Researcher: The target is a NADAR domain-containing protein from Bipolaris: MYHAPFVVENVEYKTTEHFFQAAKARHFKDNDTLRKIIDCDDPVKVKFLGKQVKHFDRKEWDVLKEETMKIGNAHKYQNPALQEKLLATGNRHLAECVPRDCFWGIGIGKAKAELNNGNYPGKNIMGHILEEVRQHFQDKIEHDQARKQVLGG

The starting minibinder is: MDIKEILREKFEDLLKDPALKGYRLGAVFFFDDEIYVELPIKNGSDPEDSITIRINLSDTPRISVFGAEDEPEYRKILEKTGEIFAEVVKAARQ

Here is the predicted structure of the unmutated complex.
Amino acid sequence: MYHAPFVVENVEYKTTEHFFQAAKARHFKDNDTLRKIIDCDDPVKVKFLGKQVKHFDRKEWDVLKEETMKIGNAHKYQNPALQEKLLATGNRHLAECVPRDCFWGIGIGKAKAELNNGNYPGKNIMGHILEEVRQHFQDKIEHDQARKQVLGG
Amino acid sequence: MDIKEILREKFEDLLKDPALKGYRLGAVFFFDDEIYVELPIKNGSDPEDSITIRINLSDTPRISVFGAEDEPEYRKILEKTGEIFAEVVKAARQ
Repeated sequence: MYHAPFVVENVEYKTTEHFFQAAKARHFKDNDTLRKIIDCDDPVKVKFLGKQVKHFDRKEWDVLKEETMKIGNAHKYQNPALQEKLLATGNRHLAECVPRDCFWGIGIGKAKAELNNGNYPGKNIMGHILEEVRQHFQDKIEHDQARKQVLGG
Repeated sequence: MDIKEILREKFEDLLKDPALKGYRLGAVFFFDDEIYVELPIKNGSDPEDSITIRINLSDTPRISVFGAEDEPEYRKILEKTGEIFAEVVKAARQ
């Protein structure tokens, strides 16, 4: 939802939703919908454009969707300001507090999650992806620091 | 009057129909001249497990239903959405 453009394979995407729905349209070879998604300014409307992708096969997309979302977020968090915020969460559990989204999110809002002592009905796949992206950048920083020490830095 | 809340009430009532018992009301969004209504499948956990209704408010309003194209409930959803929309438009002109 945050507006921080990023590039994947030389194409700029305004949000991870743009990337996710564009990847869907590209995979199913719906170039008309792909263009509409890339040209659209509103990431919520982009979600609904993705529902209109021609030749969509749910079983095929289910195999691809988690990795697709991970790729988009990995590129988004190359943005230094966003990466700093992600790394500042340390090793804490990350929860995507989206009411009624039980796959990507926890299925309840932030206020209810706090009242439920952190228990939630959703799978929180987005939270797990962001924890993986966070770990990737933590590992990269540790590797770069180790290399810098070897080179006399 | 809060048109979004009225739409939510009308669609909640629609979903009391036994033919639609497998669905719940999701998000209701307004974008420019369009209204989107999500009807997630109750036993589904994924945003792709939903029917999406688009109401285009241009000079010739149109209703489209996505995710139920071959389902027997498609016609019922389309018809009932039209009735709900007509009621909401009539109320808004007060």

Modeller: Every structure and binding outcome here is a computational prediction, not a measurement.

Researcher: The first round makes binder mutations F31K and S45M. F31 rests against target D42 and V44, while S45 touches target C102 and forms a backbone hydrogen bond with F103. What happens?

Modeller: Computed binding goes down. The variant has no reliable placement on the target, so its contacts cannot tell us why.

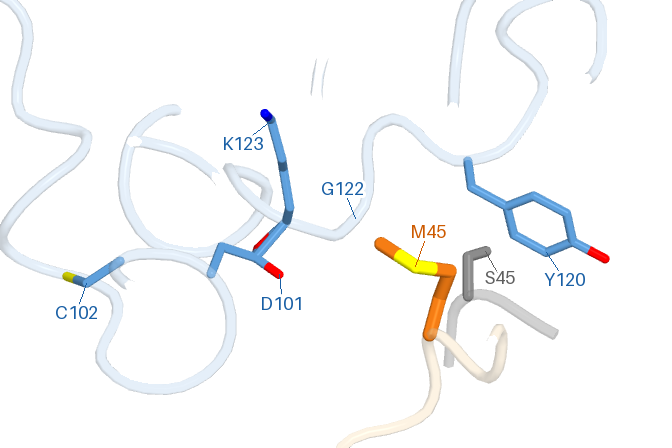
S45M near target D101 and C102, with the old side chain gray, the new one orange and target residues blue. In every panel, a dashed line is a polar contact in that particular model; a bond that most other predictions lack is treated as absent in the text.

Researcher: What about S45I, D46E and T52L? Loop residue D46 forms salt bridges with target R58 and K65, and T52, on strand 3, touches target F48.

Modeller: A predicted loss, with no trustworthy pose, so the starting design stays. All three side chains grow, which might crowd the interface.

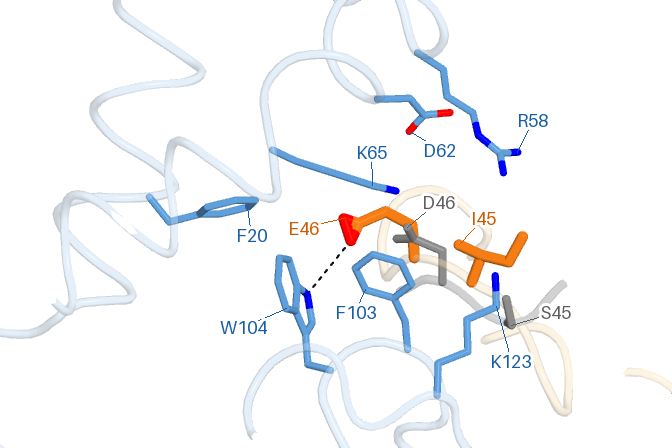
D46E and S45I beside target R58, K65 and F103.

Researcher: Next come Y36L, S45M and P47W. Y36, on strand 2, lies against target F48, and P47 against target D101 and W104.

Modeller: They are predicted to be deleterious and are dropped. The pose is uncertain, but swapping rigid proline for bulky tryptophan could reshape the loop.

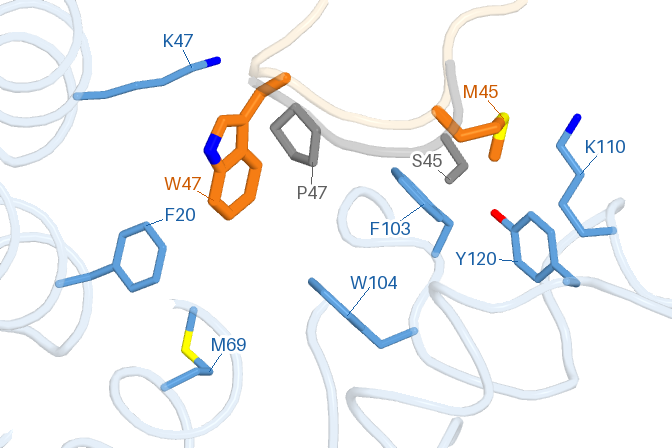
P47W and S45M near target F103 and W104.

Researcher: And R24E, E38Q and D46L? Loop residue R24 sits by the target's similarly charged R100, while E38, on strand 2, pairs with target K47.

Modeller: This is expected to be a weaker binder and is set aside. Its placement is unclear, though neutralizing E38 and D46 would remove salt bridges.

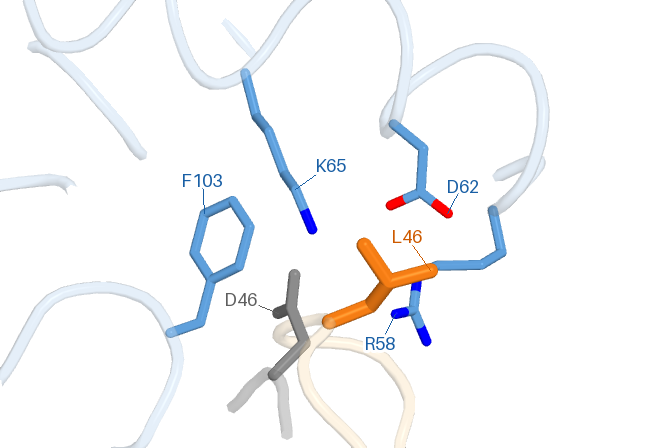
D46L overlaid on the earlier pose, with target R58, K65 and F103.

Researcher: How do F31E, E48R and S50G fare? Loop residue E48 forms a salt bridge with target K24, and S50 hydrogen-bonds to target K51.

Modeller: Computed binding falls below that of the starting design. No dependable pose emerges, but arginine at 48 could be repelled by the target's basic residues.

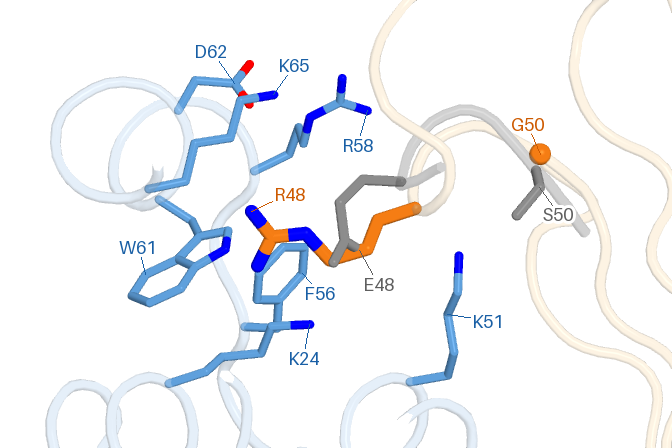
E48R and S50G overlaid on the earlier pose, near target K24, K51 and R58.

Researcher: Then F31L, D46R and R54Q? R54, on strand 3, hydrogen-bonds to target Q52.

Modeller: A predicted loss, so none is kept. The contacts are unresolved, although reversing the charge of D46 would plausibly turn attraction to target R58 and K65 into repulsion.

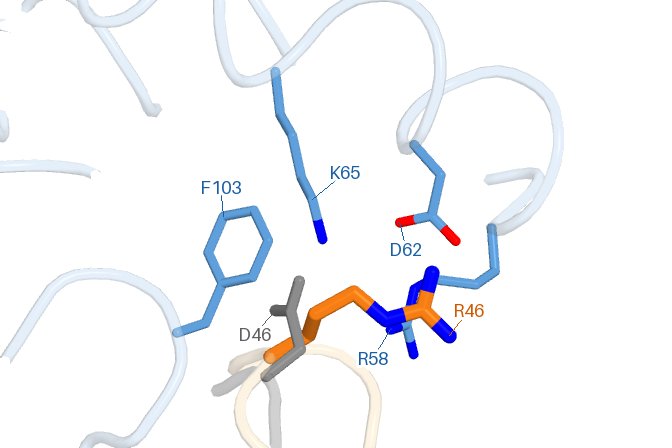
D46R overlaid on the earlier pose, beside target R58, D62 and K65.

Researcher: What of F31L, E48M and D49Y? Both loop acids contact target R58, D49 through a salt bridge.

Modeller: The set is predicted to be deleterious and is discarded. The variant cannot be placed reliably, but two uncharged side chains probably suit this basic patch less well.

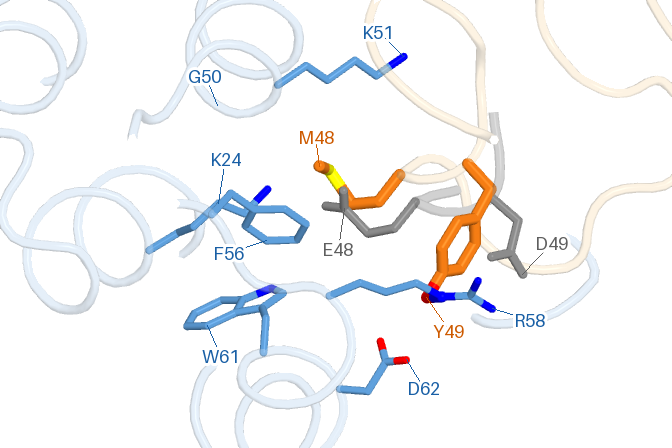
E48M and D49Y near target K24, K51 and R58.

Researcher: R24S, E48Y and R54Q change the residues facing target R100, K24 and Q52, respectively. What follows?

Modeller: Computed binding drops, leaving the starting design in place. With the pose in doubt, losing the charge at 48 is only one possible cause.

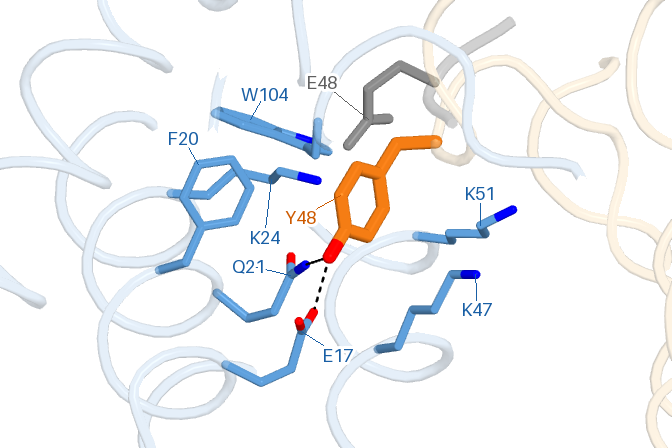
E48Y among target F20, K24 and K51.

Researcher: Suppose F31L comes with E48D, shortening the acid that reaches target K24?

Modeller: That is expected to bind more weakly and is dropped. Its geometry is uncertain: aspartate may fall short of its partner, or F31L may be responsible.

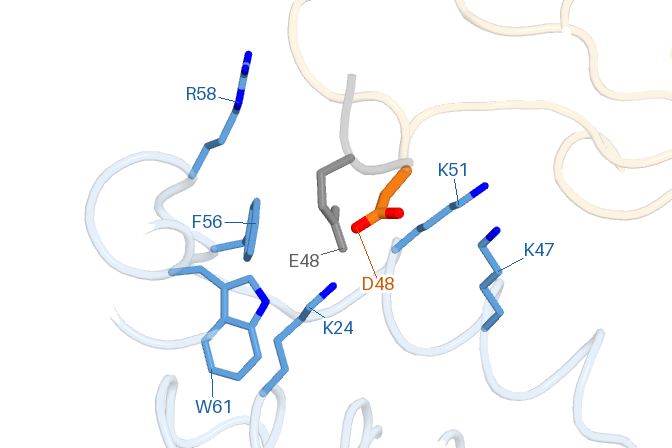
E48D near target K24, K51 and R58.

Researcher: And F31H with E48Q, at those same sites by target D42 and K24?

Modeller: A predicted loss without a clear pose, so the starting design remains the best design so far. Glutamine has the length of glutamate but cannot form its salt bridge, which may matter.

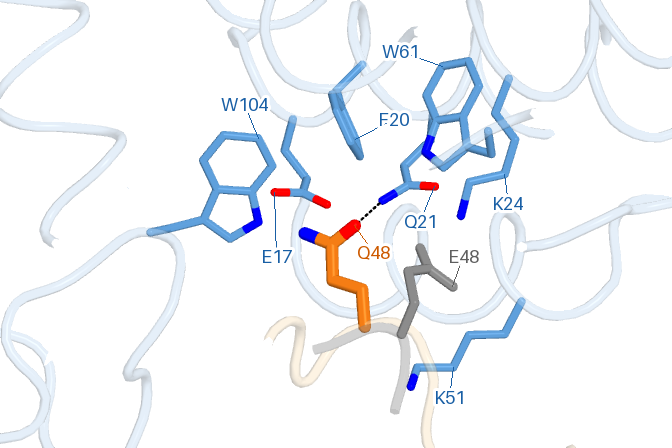
E48Q with target K24, K51 and W61.

Researcher: What about F31L and Y36E, replacing the rings against target V44 and F48?

Modeller: Computed binding goes down, and neither is kept. The new contacts are unknown, but glutamate seems a poor substitute for a ring covering target F48.

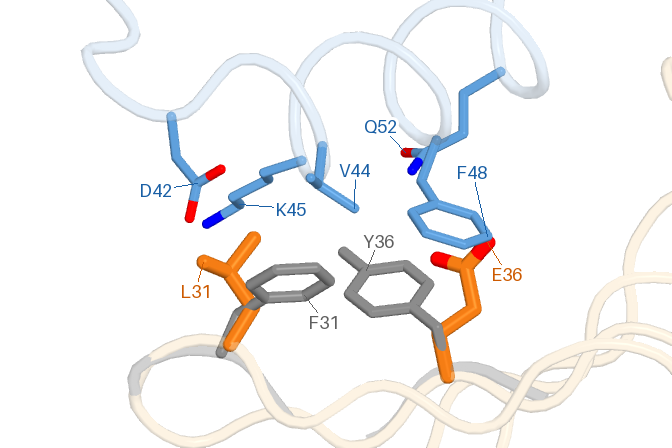
F31L and Y36E overlaid on the earlier pose, with target V44, K45 and F48.

Researcher: Next are F31H, T52V and N56D. F31 meets target D42 and V44, T52 meets target F48, and N56, on strand 3, has no lasting target contact.

Modeller: A large predicted gain makes this the best design so far. H31 touches target D42 and K45, V52 touches target F48 and K51, and D56 stays out of steady contact. Target K51 trades hydrogen bonds with binder P47 and S50 for a backbone hydrogen bond with E48. Histidine may suit its charged neighbours, and valine the nonpolar ring, but no mutation is tested alone. The result also points to E48Q as the likelier problem in its pairing with F31H.

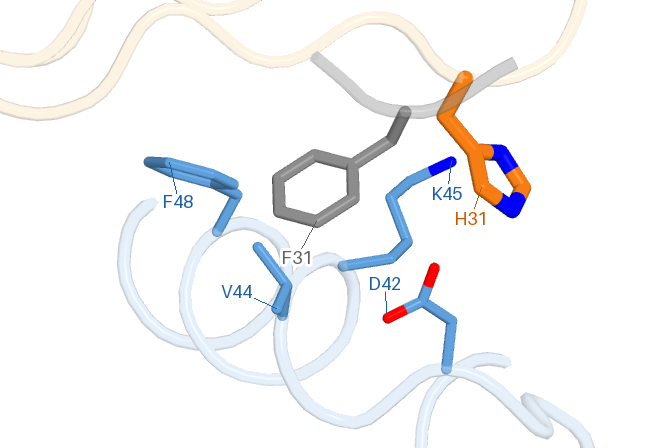
F31H beside target D42, V44 and K45.

Researcher: On that new background, what do F29Y and D46W do? F29, on strand 1, covers target V44, K45 and F48, and D46 still pairs with target R58 and K65.

Modeller: Computed binding falls sharply, and both are dropped. No pose is credible. Tryptophan would forfeit the salt bridges, and tyrosine's hydroxyl might fit poorly against a nonpolar patch.

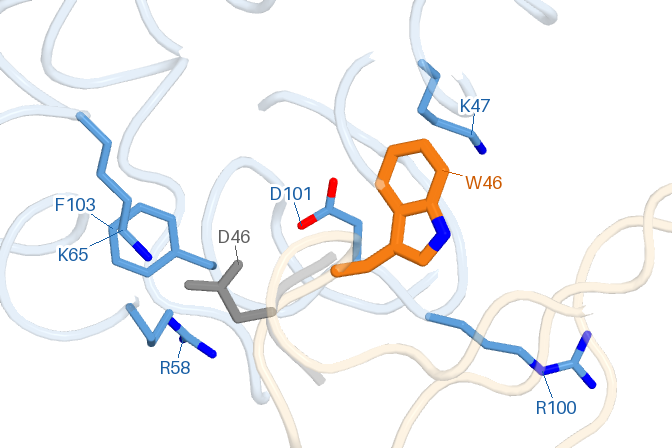
D46W overlaid on the earlier pose, near target R58, K65 and F103.

Researcher: And Y36W, E48T and F66L? Y36 now contacts target K45, F48 and Q52, and E48 contacts target K24, K51, R58 and W61. F66, on strand 4, leans on target Q52.

Modeller: This is expected to be a much weaker binder and is discarded. Placement is unreliable, but threonine lacks the charge and reach of E48, and tryptophan could disrupt the hydrogen bond from Y36 to target Q52.

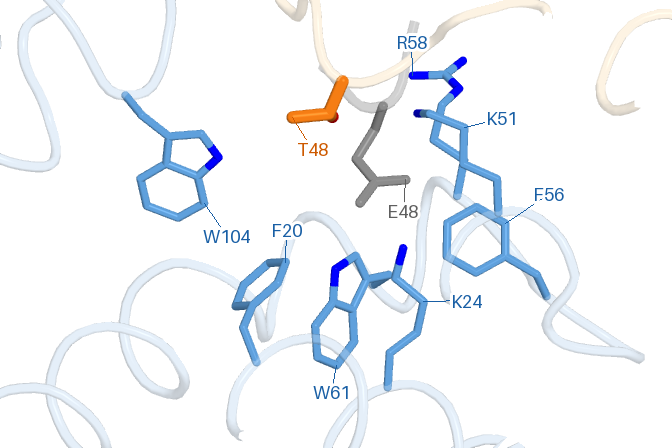
E48T among target K24, K51, R58 and W61.

Researcher: How about F29L and I41Y? F29 lies on the patch around target V44, while loop residue I41 makes no consistent contact.

Modeller: The pair is predicted to be beneficial and carries forward. L29 keeps the same partners, and Y41 finds no steady one. Binder H31 gains a hydrogen bond to target K45. E48 gains a salt bridge with target K51, but loses its backbone hydrogen bond to R58 and its contact with W61. The smaller leucine may let the binder settle differently, though Y41 could contribute indirectly.

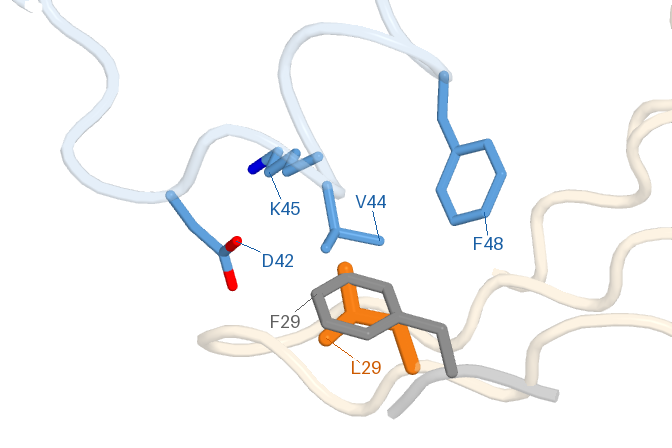
F29L against target V44, K45 and F48.

Researcher: What happens with D2S, A27E and K80E? A27, on strand 1, only grazes target F48. D2, in a loop, and K80, on helix 2, have no stable target contacts.

Modeller: Computed binding goes up, and all three are kept. E27 lies against target V44 and F48, while S2 and E80 remain unengaged. Binder E48 picks up target F56, and H31 loses its hydrogen bond to target K45. Glutamate's longer chain may fill space at 27, and the more negative binder may suit this basic site.

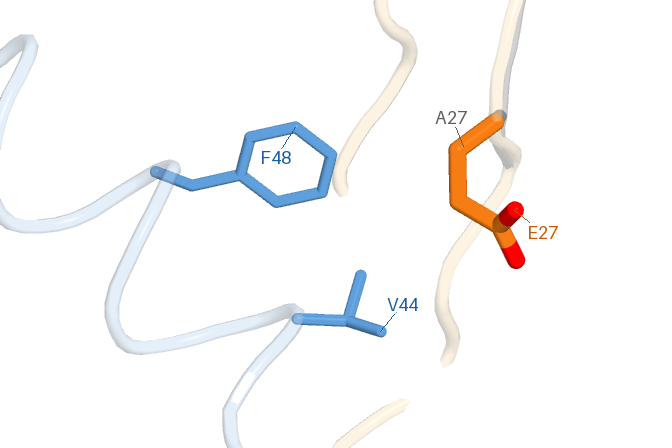
A27E beside target V44 and F48.

Researcher: And R24E, P40V and F66Y? R24 still neighbours target R100, P40 on strand 2 has no regular partner, and F66 touches target K51 and Q52.

Modeller: Together they are predicted to be neutral, so the best design so far stands. E24 forms a salt bridge with target R100, V40 touches that arginine too, and Y66 keeps the same partners. However, the hydrogen bonds from binder S45 to target F103 and from binder R54 to target Q52 disappear, perhaps offsetting the new contacts.

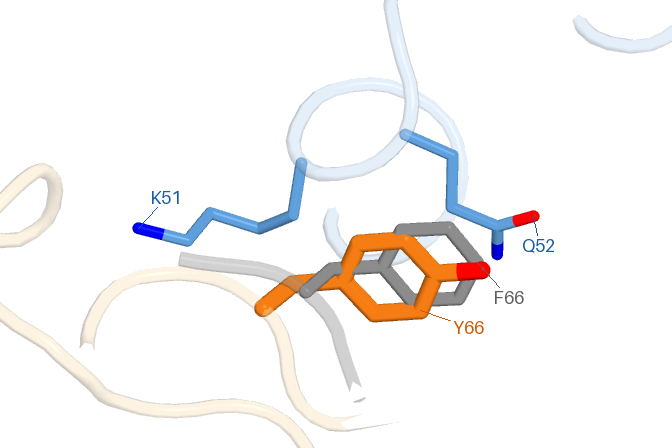
F66Y next to target K51 and Q52.

Researcher: Which design is best overall?

Modeller: The one carrying D2S, A27E, F29L, F31H, I41Y, T52V, N56D and K80E, a large predicted gain over the start, with a confidently modelled interface: MSIKEILREKFEDLLKDPALKGYRLGEVLFHDDEIYVELPYKNGSDPEDSIVIRIDLSDTPRISVFGAEDEPEYRKILEETGEIFAEVVKAARQ

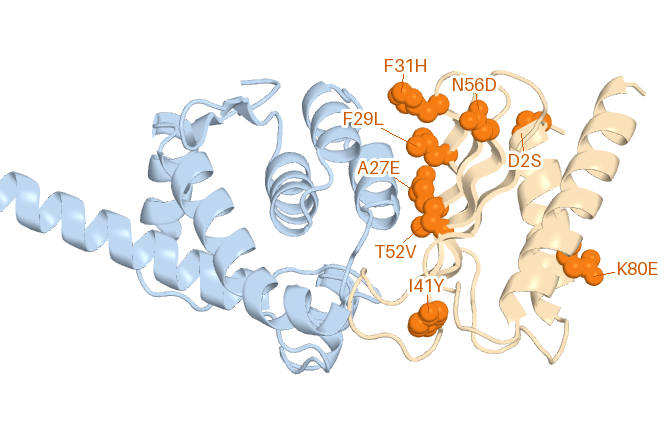
The final complex, with the target pale blue, the binder pale orange and side chains that differ from the start as orange spheres.

Researcher: So what does this target want from a binder?

Modeller: The predictions favor a sheet that covers target V44 and F48, using hydrophobic L29 and V52, aromatic Y36 and the long side chain of E27. Polar residues line its edge: H31 hydrogen-bonds to target D41, E34 and E38 pair with target K45 and K47, and R54 bonds to target Q52.

They also favor an acidic loop, with D46, E48 and D49 facing target K24, K51, R58 and K65. Beside them, S45 bonds to the target backbone and P47 rests on target W104.

Avoid disturbing that loop: every variant changing D46 or E48 shows a predicted loss, even when the charge is kept. Since mutations always come in groups, these preferences for individual positions remain inferences.